Designing a minibinder against dipeptidase E

The target is dipeptidase E from Bacillales, a member of a family of dipeptide-cleaving enzymes. The site spans several loops and two helical stretches, and the binder is a 70-residue helical miniprotein.

Target sequence: MIRYLFSKIDCLLEFENGLKETLNKDFKTNKIVFIPSTPDEHLKTRKYTTEILDYFRKVDVVFRDSVILYSEVENEVMRKELESADAICLMGGDTLQQYDFIKKNDLQITLKNCKGVIVGISAGAINMCKTAVLTQIHEVDQNYVYSGFNLVDITVEVHFERGNKVQEETVLDVAKNMDHFYCIADSSAIRFDDENKMRLFGDGIYKVSSHGFMQG

Starting binder: MSLRKKFKALLLSIKEEYFPNGEFEDPEEILKLVKEHAPEFKDTGRAFVRYIRRTKRKKFTEDTIEDYFY

In silico complex, binder last:
Amino acid sequence: MIRYLFSKIDCLLEFENGLKETLNKDFKTNKIVFIPSTPDEHLKTRKYTTEILDYFRKVDVVFRDSVILYSEVENEVMRKELESADAICLMGGDTLQQYDFIKKNDLQITLKNCKGVIVGISAGAINMCKTAVLTQIHEVDQNYVYSGFNLVDITVEVHFERGNKVQEETVLDVAKNMDHFYCIADSSAIRFDDENKMRLFGDGIYKVSSHGFMQG
Amino acid sequence: MSLRKKFKALLLSIKEEYFPNGEFEDPEEILKLVKEHAPEFKDTGRAFVRYIRRTKRKKFTEDTIEDYFY
């Protein structure tokens, strides 16, 4: 399956280095299924799914159907919708609530068997990782390392702001014991193809090492 | 409380005190207040101003703030 990791989608990412063309080629457009981070909050979830669909429309990707997995959707229906989807979007918002929602409904195997494209945005990108990290920058008051859904073999920090010393120090502290740690700015994205080959879009991707932050 | 939650609380406080109707002429006004009240957030404040300019937001409201953090 093809996998995309976004930090923030409503910033109208620049179509650099062939991103528009790559998105247009990657998606079959019959159905997209959204996995929200707050599946009980219908109006909030609808608002952000509309913004995500508007982004896809700007890159000439128009889905015939869209489905949102609200909390009241029956588990068997969730699995059937995901199994028939051309695209699955793990939405932004509350990272651990989304994690618990996916686990509670036993959706992790269905995600791993996806034949289409998986898109993670912010919280969704973190949950796609094999080793997931939720830094104290975000939703928690101390760094938290956990097992994500293993859709990608990297660890990511999102909403990265190069030059933000507090964020940089926080990331360096947690990443010093990790391989393959990447920081994604809001204007940038990471793509993995079916052969697990990584491609970077935008100039805001940094690989973390013992020597600091290396662009690209 | 996380650093982004602290910054969100700062923005909500600035909005309530200085922008009750959400109106501003230049988003740099918001950054100036961020620097005055909590200089440790100057870089994040710059990122917020870039967000306002990039998305062409006309008002500084609770919805604007929520959207930035989503």
């Amino acid at each position: 399956m093809i996998r995309y990791l976004f930090s923030k989608i409503d910033c109208l990412l620049e179509f650099e280095n062939g991103l528009k063309e790559t998105l247009n080629k990657d998606f079959k457009t019959n159905k997209i299924v959204f996995i929200p981070s707050t599946p009980d909050e219908h109006l909030k979830t609808r608002k952000y799914t509309t913004e995500i669909l508007d982004y896809f429309r700007k890159v000439d990707v128009v889905f015939r159907d869209s489905v949102i997995l609200y909390s009241e959707v029956e588990n068997e229906v969730m699995r059937k919708e995901l199994e028939s989807a051309d695209a699955i979007c793990l939405m932004g918002g509350d990272t651990l609530q989304q994690y618990d929602f996916i686990k509670k409904n036993d959706l992790q195997i269905t995600l791993k068997n996806c034949k289409g494209v998986i898109v993670g945005i912010s919280a969704g990108a973190i949950n796609m990782c094999k080793t997931a990290v939720l830094t104290q920058i975000h939703e928690v008051d101390q760094n938290y390392v956990y097992s994500g859904f293993n859709l990608v073999d990297i660890t990511v920090e999102v909403h990265f702001e190069r030059g933000n010393k507090v964020q940089e120090e926080t990331v360096l502290d947690v990443a010093k014991n990790m391989d393959h740690f990447y920081c994604i700015a809001d204007s940038s994205a990471i793509r993995f193809d079916d052969e697990n080959k990584m491609r970077l879009f935008g100039d805001g991707i940094y690989k973390v090492s013992s020597h600091g932050f290396m662009q690209g | 409380m996380s650093l982004r939650k602290k910054f969100k609380a700062l923005l909500l406080s600035i909005k309530e005190e200085y922008f009750p109707n959400g109106e501003f002429e230049d988003p740099e006004e918001i950054l100036k207040l961020v620097k005055e009240h909590a200089p440790e957030f100057k870089d994040t404040g710059r990122a917020f101003v870039r967000y306002i300019r990039r998305t062409k937001r006309k008002k500084f409201t609770e919805d604007t703030i929520e959207d930035y953090f989503y």

At the outset, the binder's N-terminus lies along the target loop from Gln136 to Val140. Its third helix meets target Glu161, Asn164 and Lys8, while its fourth helix and tail reach target Lys8, Lys44, Lys47, Tyr48, Gly92 and Gly93. All structures, and all verdicts on whether binding rises, falls or holds, are computed rather than measured. Each mutant is made from the running best, initially the starting binder, and compared with it.

1. What does Y51R+Y70K do? It is predicted to weaken binding sharply. Binder Tyr51, in helix 3, normally rests against target Lys8, while the terminal Tyr70 nestles among target Lys44, Tyr48, Gly92 and Gly93 and hydrogen-bonds to the Gly92 backbone. The mutant cannot be placed reliably, perhaps because two rings become positive charges near target lysines.

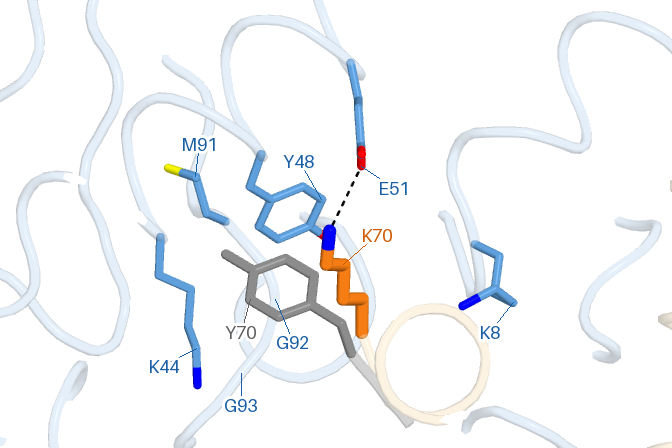
Y70K near target Lys44, Tyr48 and Gly92, with the old side chain gray, the new one orange and target residues blue. The close-ups each come from a single predicted structure, whose polar contacts are dashed; the description keeps to bonds found in a majority of the models.

2. How does A47L+R57L fare? Predicted binding diminishes greatly, and the binder's position becomes uncertain. Its Ala47, in helix 3, sits against target Glu161, whereas its loop residue Arg57 has no consistent partner. Leucine may be too bulky at 47, though the two substitutions cannot be separated.

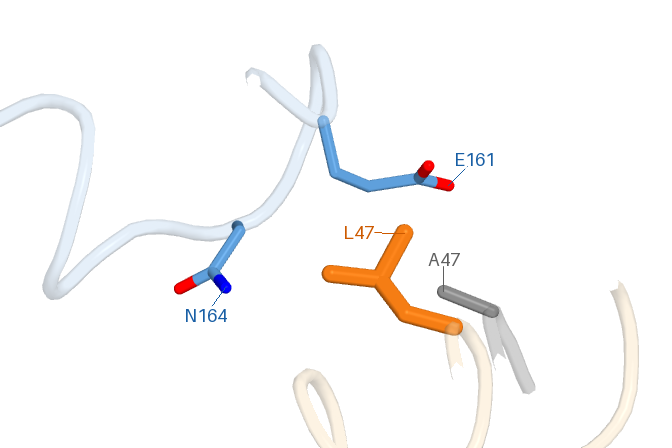
A47L beside target Glu161 and Asn164.

3. What about M1K+L3H+E66I? This mutant is predicted to bind far more weakly. Binder Met1 and Glu66 only graze the target, but Leu3, in helix 1, lies against target Ile137 and Val166. A polar histidine may suit that greasy patch poorly, although there is no dependable model of the new contacts.

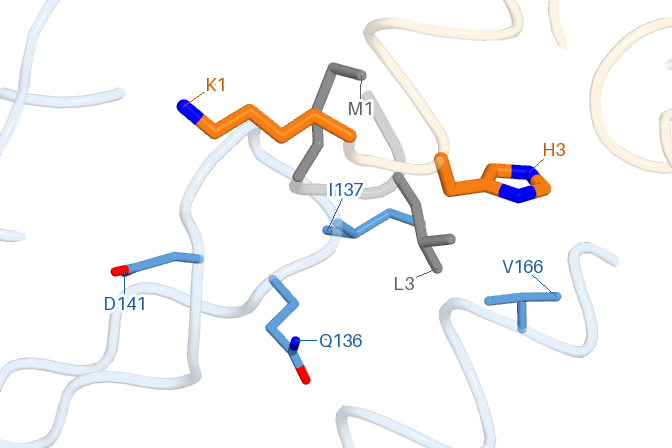
M1K+L3H with target Gln136, Ile137, Asp141 and Val166.

4. What follows from E66M+D67Y+Y70W? The trio is predicted to diminish binding, with no clear docking arrangement. Binder Asp67, in helix 4, ordinarily forms a salt bridge with target Lys47 and a hydrogen bond with target Tyr48. Tyrosine cannot supply that charge, and tryptophan at 70 stays aromatic but needs more room; either could contribute.

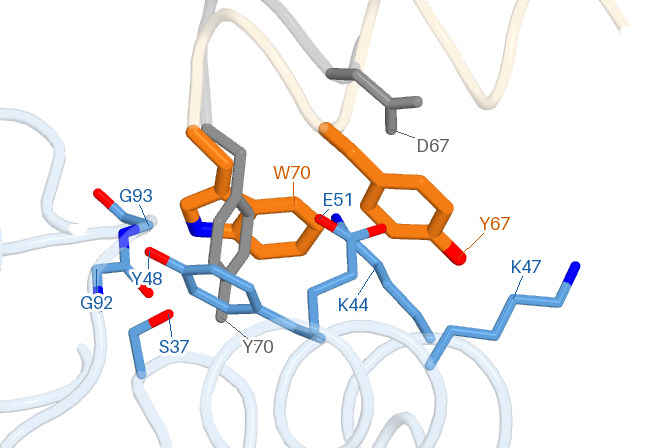
D67Y+Y70W near target Lys44, Lys47, Tyr48 and Gly92.

5. Where does R4T+Y70V lead? It is predicted to weaken binding severely. Binder Arg4, in helix 1, stretches along target Ile137, His138 and His159. Short, branched side chains probably cover less surface than the arginine and the terminal tyrosine, but the modelled complex is too uncertain to confirm this.

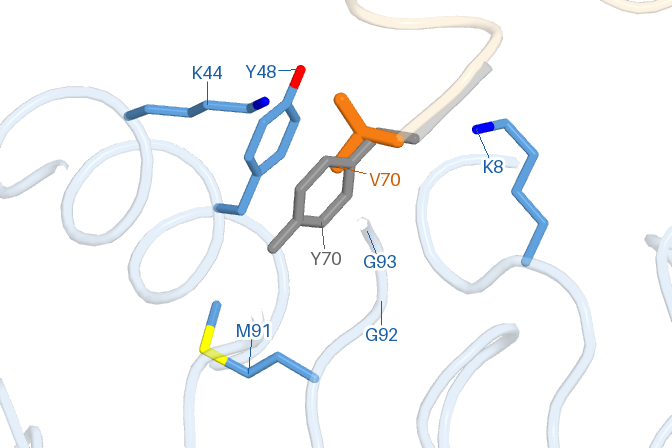
Y70V overlaid on the earlier design's pose, near target Lys44, Tyr48 and Gly92.

6. How does the binder respond to Y51K+E66Y+Y70D? Its predicted binding weakens greatly, and it finds no convincing position. The rings facing target Lys8 and the surface around target Gly92 both give way to charges. A new tyrosine at binder position 66, where glutamate only brushes target Tyr48, apparently cannot compensate.

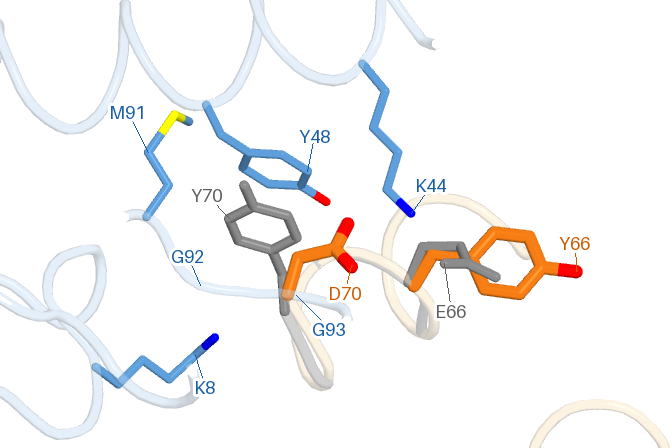
E66Y+Y70D superimposed on the earlier pose, with target Lys8, Lys44, Tyr48 and Gly92.

7. What happens with Y51R+Y70F? It is predicted to weaken binding, again without a trustworthy placement. The loss is smaller than in mutant 1, which differs only in having lysine at 70. That suggests a ring suits the surface by target Tyr48 better, even though phenylalanine lacks a hydroxyl to offer target Gly92.

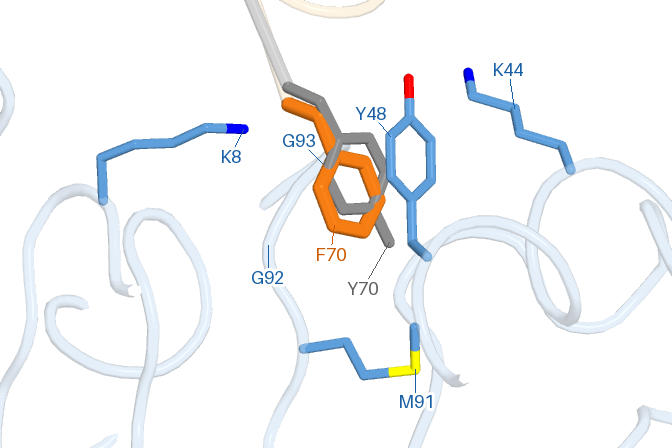
Y70F among target Lys44, Tyr48, Gly92 and Gly93.

8. What comes of L3H+K5T+F69E? Binding is predicted to diminish steeply, leaving the new contacts unresolved. Binder Lys5 and Phe69 have only glancing contacts to lose. As in mutant 3, suspicion falls on histidine facing target Ile137 and Val166, though the accompanying substitutions could disturb the binder's own helices.

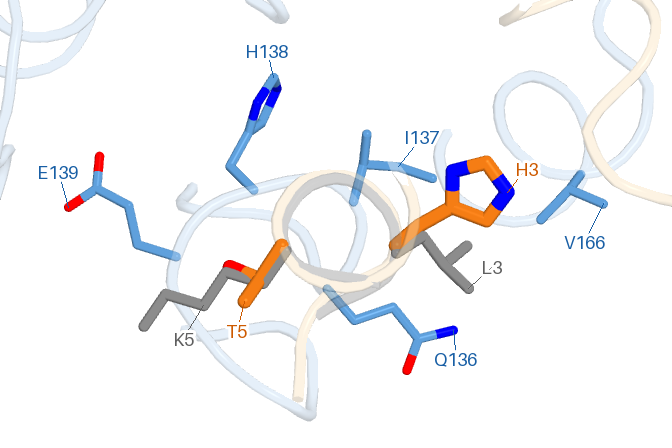
L3H+K5T laid over the earlier pose, beside target Ile137, His138, Glu139 and Val166.

9. And L3N+T55F+Y70K? This combination is predicted to weaken binding drastically. Binder Thr55 merely skims target Asp10, but Leu3 and Tyr70 provide packing at opposite ends of the chain. Replacing both with strongly polar residues plausibly explains why no reliable complex emerges.

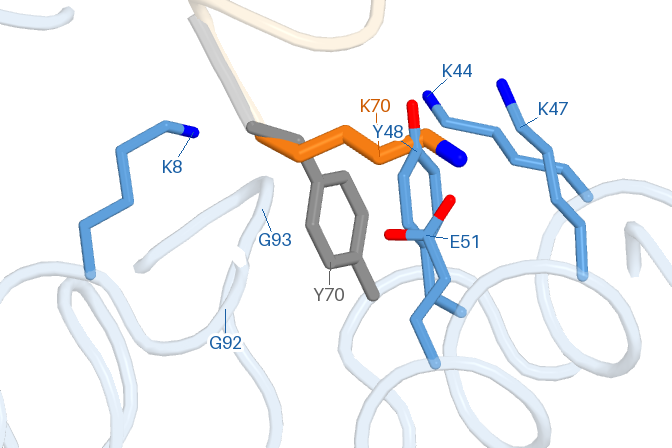
Y70K mapped onto the earlier pose, near target Lys44, Lys47, Tyr48 and Gly92.

10. What is the effect of R4L+Y68H+F69I? Much weaker binding is predicted, with no settled orientation. The binder gives up the arginine lying against target His138 and His159, along with Tyr68, which hydrogen-bonds to target Glu161. The shorter replacements may not reach those partners.

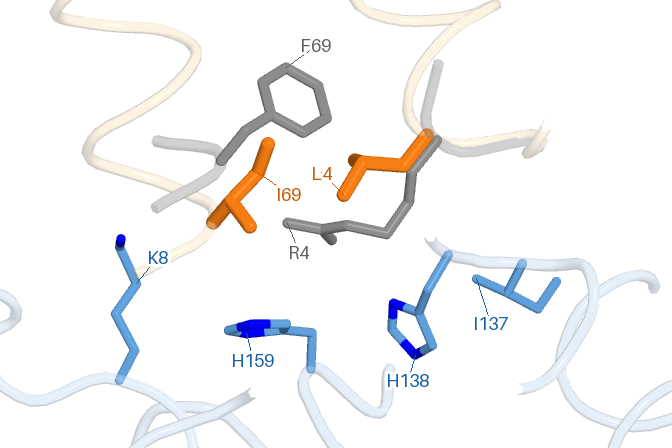
R4L+F69I overlaid on the earlier pose, with target Lys8, Ile137, His138 and His159.

11. How does S2A+L3W compare? It is predicted to boost binding greatly and becomes the running best. Binder Ser2's hydrogen bond to the target His138 backbone gives way to a backbone pairing between Ala2 and target Gln136. Binder Trp3 keeps leucine's contacts with target Ile137 and Val166, reaches Asn164, and shifts its backbone bond from Gln136 to Ile137. Elsewhere, binder Met1 settles against target Gln136, and binder Arg54 gains a salt bridge to target Glu14. The broad indole may cover the hydrophobic patch more fully, but credit belongs to the pair.

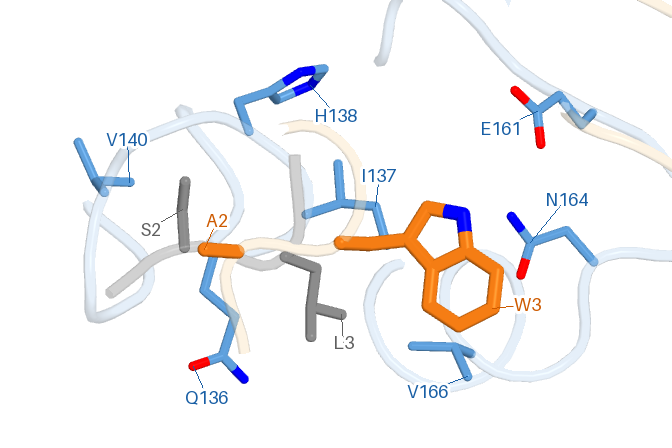
S2A+L3W beside target Gln136, Ile137, Asn164 and Val166.

12. What does R4A+R54N+Y70R do on this background? It is predicted to diminish binding heavily, and the complex becomes ill-defined. Alanine cannot match binder Arg4's reach toward target His138 and His159, and asparagine cannot keep binder Arg54's salt bridges to target Asp10 and Glu14. With the terminal ring also gone, all three contact regions probably suffer.

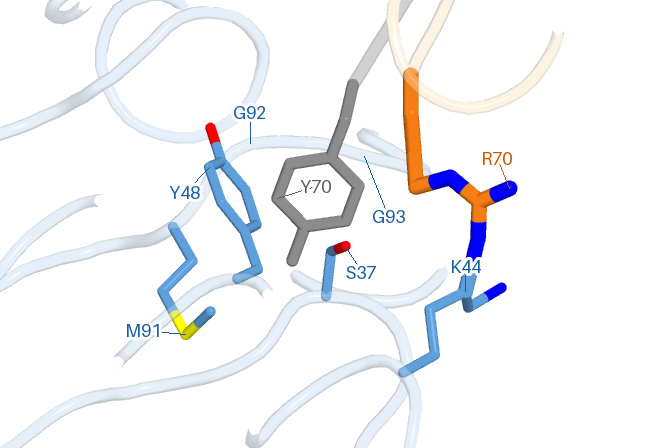
Y70R near target Lys44, Tyr48, Met91 and Gly92.

13. What about R50G+R57E? The pair is predicted to weaken binding. Binder Arg50 loses its salt bridge to target Glu14, as does the unchanged Arg54, and neither new residue holds a steady contact. Lost charge pairing is a likely cause, and glycine may also loosen helix 3.

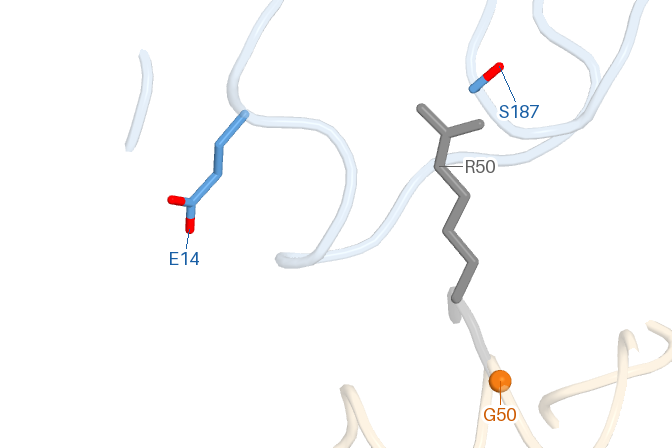
R50G with target Glu14 and Ser187.

14. How does W3H+T44E+Y51R turn out? Predicted binding weakens sharply, with no credible bound arrangement. Histidine offers target Ile137 and Val166 less hydrophobic surface than tryptophan does. The binder also trades Thr44, hydrogen-bonded to target Glu161, for an acid, and puts arginine where its Tyr51 meets target Lys8. Any of these could matter.

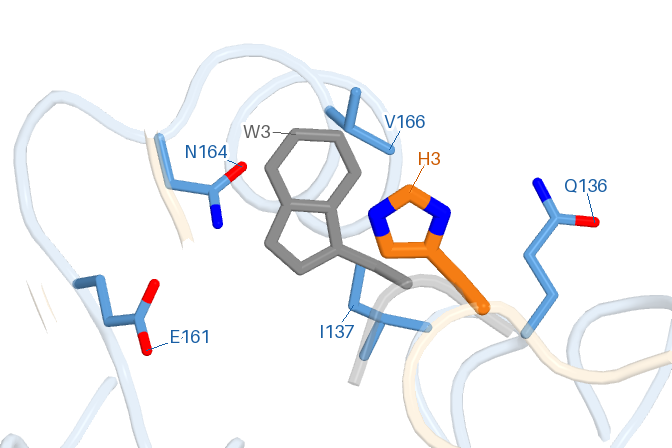
W3H facing target Ile137, Asn164 and Val166.

15. What results from W3V+R50N+D67F? It is predicted to diminish binding greatly. Binder Val3 still touches target Ile137 but misses Asn164 and Val166, and binder Asn50 drops the bridge to target Glu14. Binder Phe67 lies against target Lys8, Asp10, Tyr48 and Glu51 but forfeits the Lys47 salt bridge and Tyr48 hydrogen bond. The added packing, and a new bridge from binder Arg57 to target Glu51, seem insufficient to repay these losses.

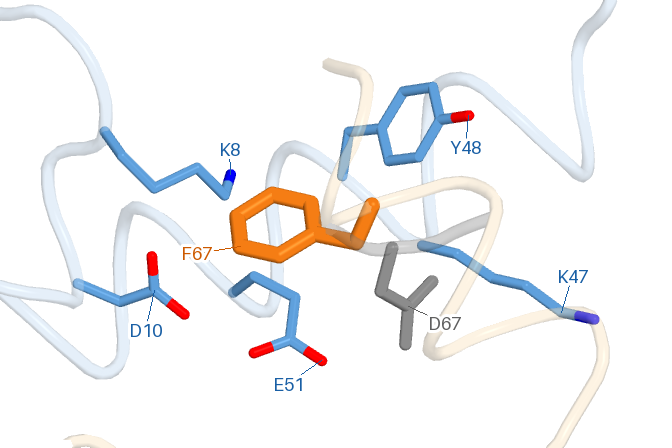
D67F among target Lys8, Asp10, Lys47, Tyr48 and Glu51.

16. Where does T44M+A47S+Y51N land? Its predicted binding is far weaker than that of the running best. Binder Met44 touches target Ile137 in place of threonine's hydrogen bonds to Glu161, although binder Ser47 supplies a new bond to that glutamate. Binder Asn51 loses tyrosine's packing against target Lys8 and Asp10, which may be an important part of the cost.

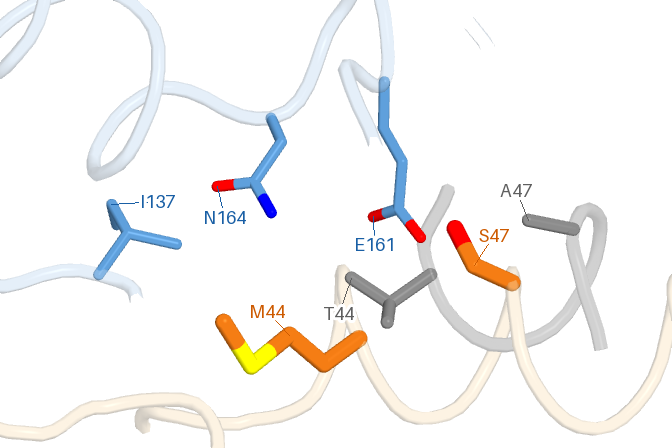
T44M+A47S near target Ile137, Glu161 and Asn164.

17. What does T44D+T55S+Y68F bring? It is predicted to strengthen binding and is carried forward as the running best. Binder Asp44 hydrogen-bonds to target Asn164, despite sitting near the like-charged Glu161. Binder Ser55 lets go of target Asp10, and binder Phe68 keeps only its backbone bond to target Lys8. These local changes do not readily explain the gain. A shift at the N-terminus might help, as binder Trp3 and Arg4 find new hydrogen bonds to the backbones of target His138 and His159, respectively.

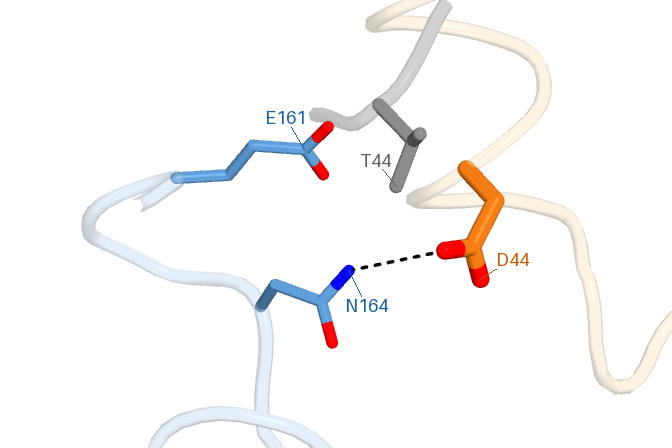
T44D beside target Glu161 and Asn164.

18. How does Y51Q+F68W fare? It is predicted to weaken binding severely. Binder Gln51 still leans on target Lys8, but binder Trp68 loses the backbone hydrogen bond to that lysine and hardly meets the target. The larger ring may displace helix 4, while glutamine may be a poor stand-in for tyrosine's flat face.

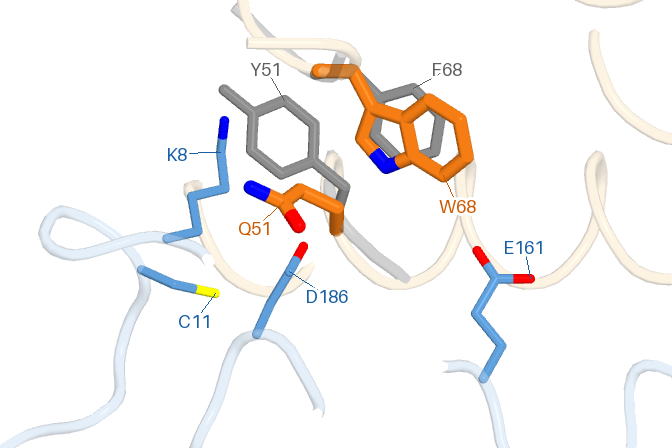
Y51Q+F68W with target Lys8, Cys11, Glu161 and Asp186.

The overall best is mutant 17, which carries S2A+L3W+T44D+T55S+Y68F and is predicted to bind far more strongly than the starting design, with a confidently modelled interface.

Final binder: MAWRKKFKALLLSIKEEYFPNGEFEDPEEILKLVKEHAPEFKDDGRAFVRYIRRSKRKKFTEDTIEDFFY

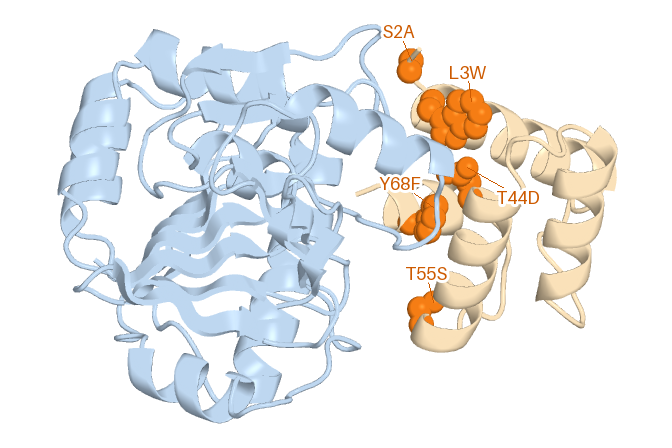
The whole final complex, with the target pale blue, the binder pale orange and side chains that differ from the start as orange spheres.

What does this target want? The predictions favor an N-terminus whose backbone pairs with the target loop from Gln136 to Asp141. There, binder Ala2 works in combination with a large hydrophobic Trp3 over target Ile137 and Val166. The binder's long Arg4 follows target His138 and, in the final model, forms a salt bridge with target Glu161.

In helix 3, they favor a short hydrogen-bonding residue at 44, a small one at 47, and Tyr51 against target Lys8. Arginines at 50 and 54 appear worth keeping, though their salt bridges vary between models. At the C-terminus, the preferred binder has Asp67 paired with target Lys47, phenylalanine or tyrosine at 68 with its backbone bonded to target Lys8, and Tyr70 beside target Tyr48 and Gly92.

The predictions argue against smaller or polar residues at binder position 3, shortening Arg4, replacing Tyr51, adding bulk at 47 or 68, and losing the charge at 67 or the ring at 70. Because every mutant combines substitutions, these preferences are inferences, and the most direct evidence is for an aromatic ring over lysine at position 70.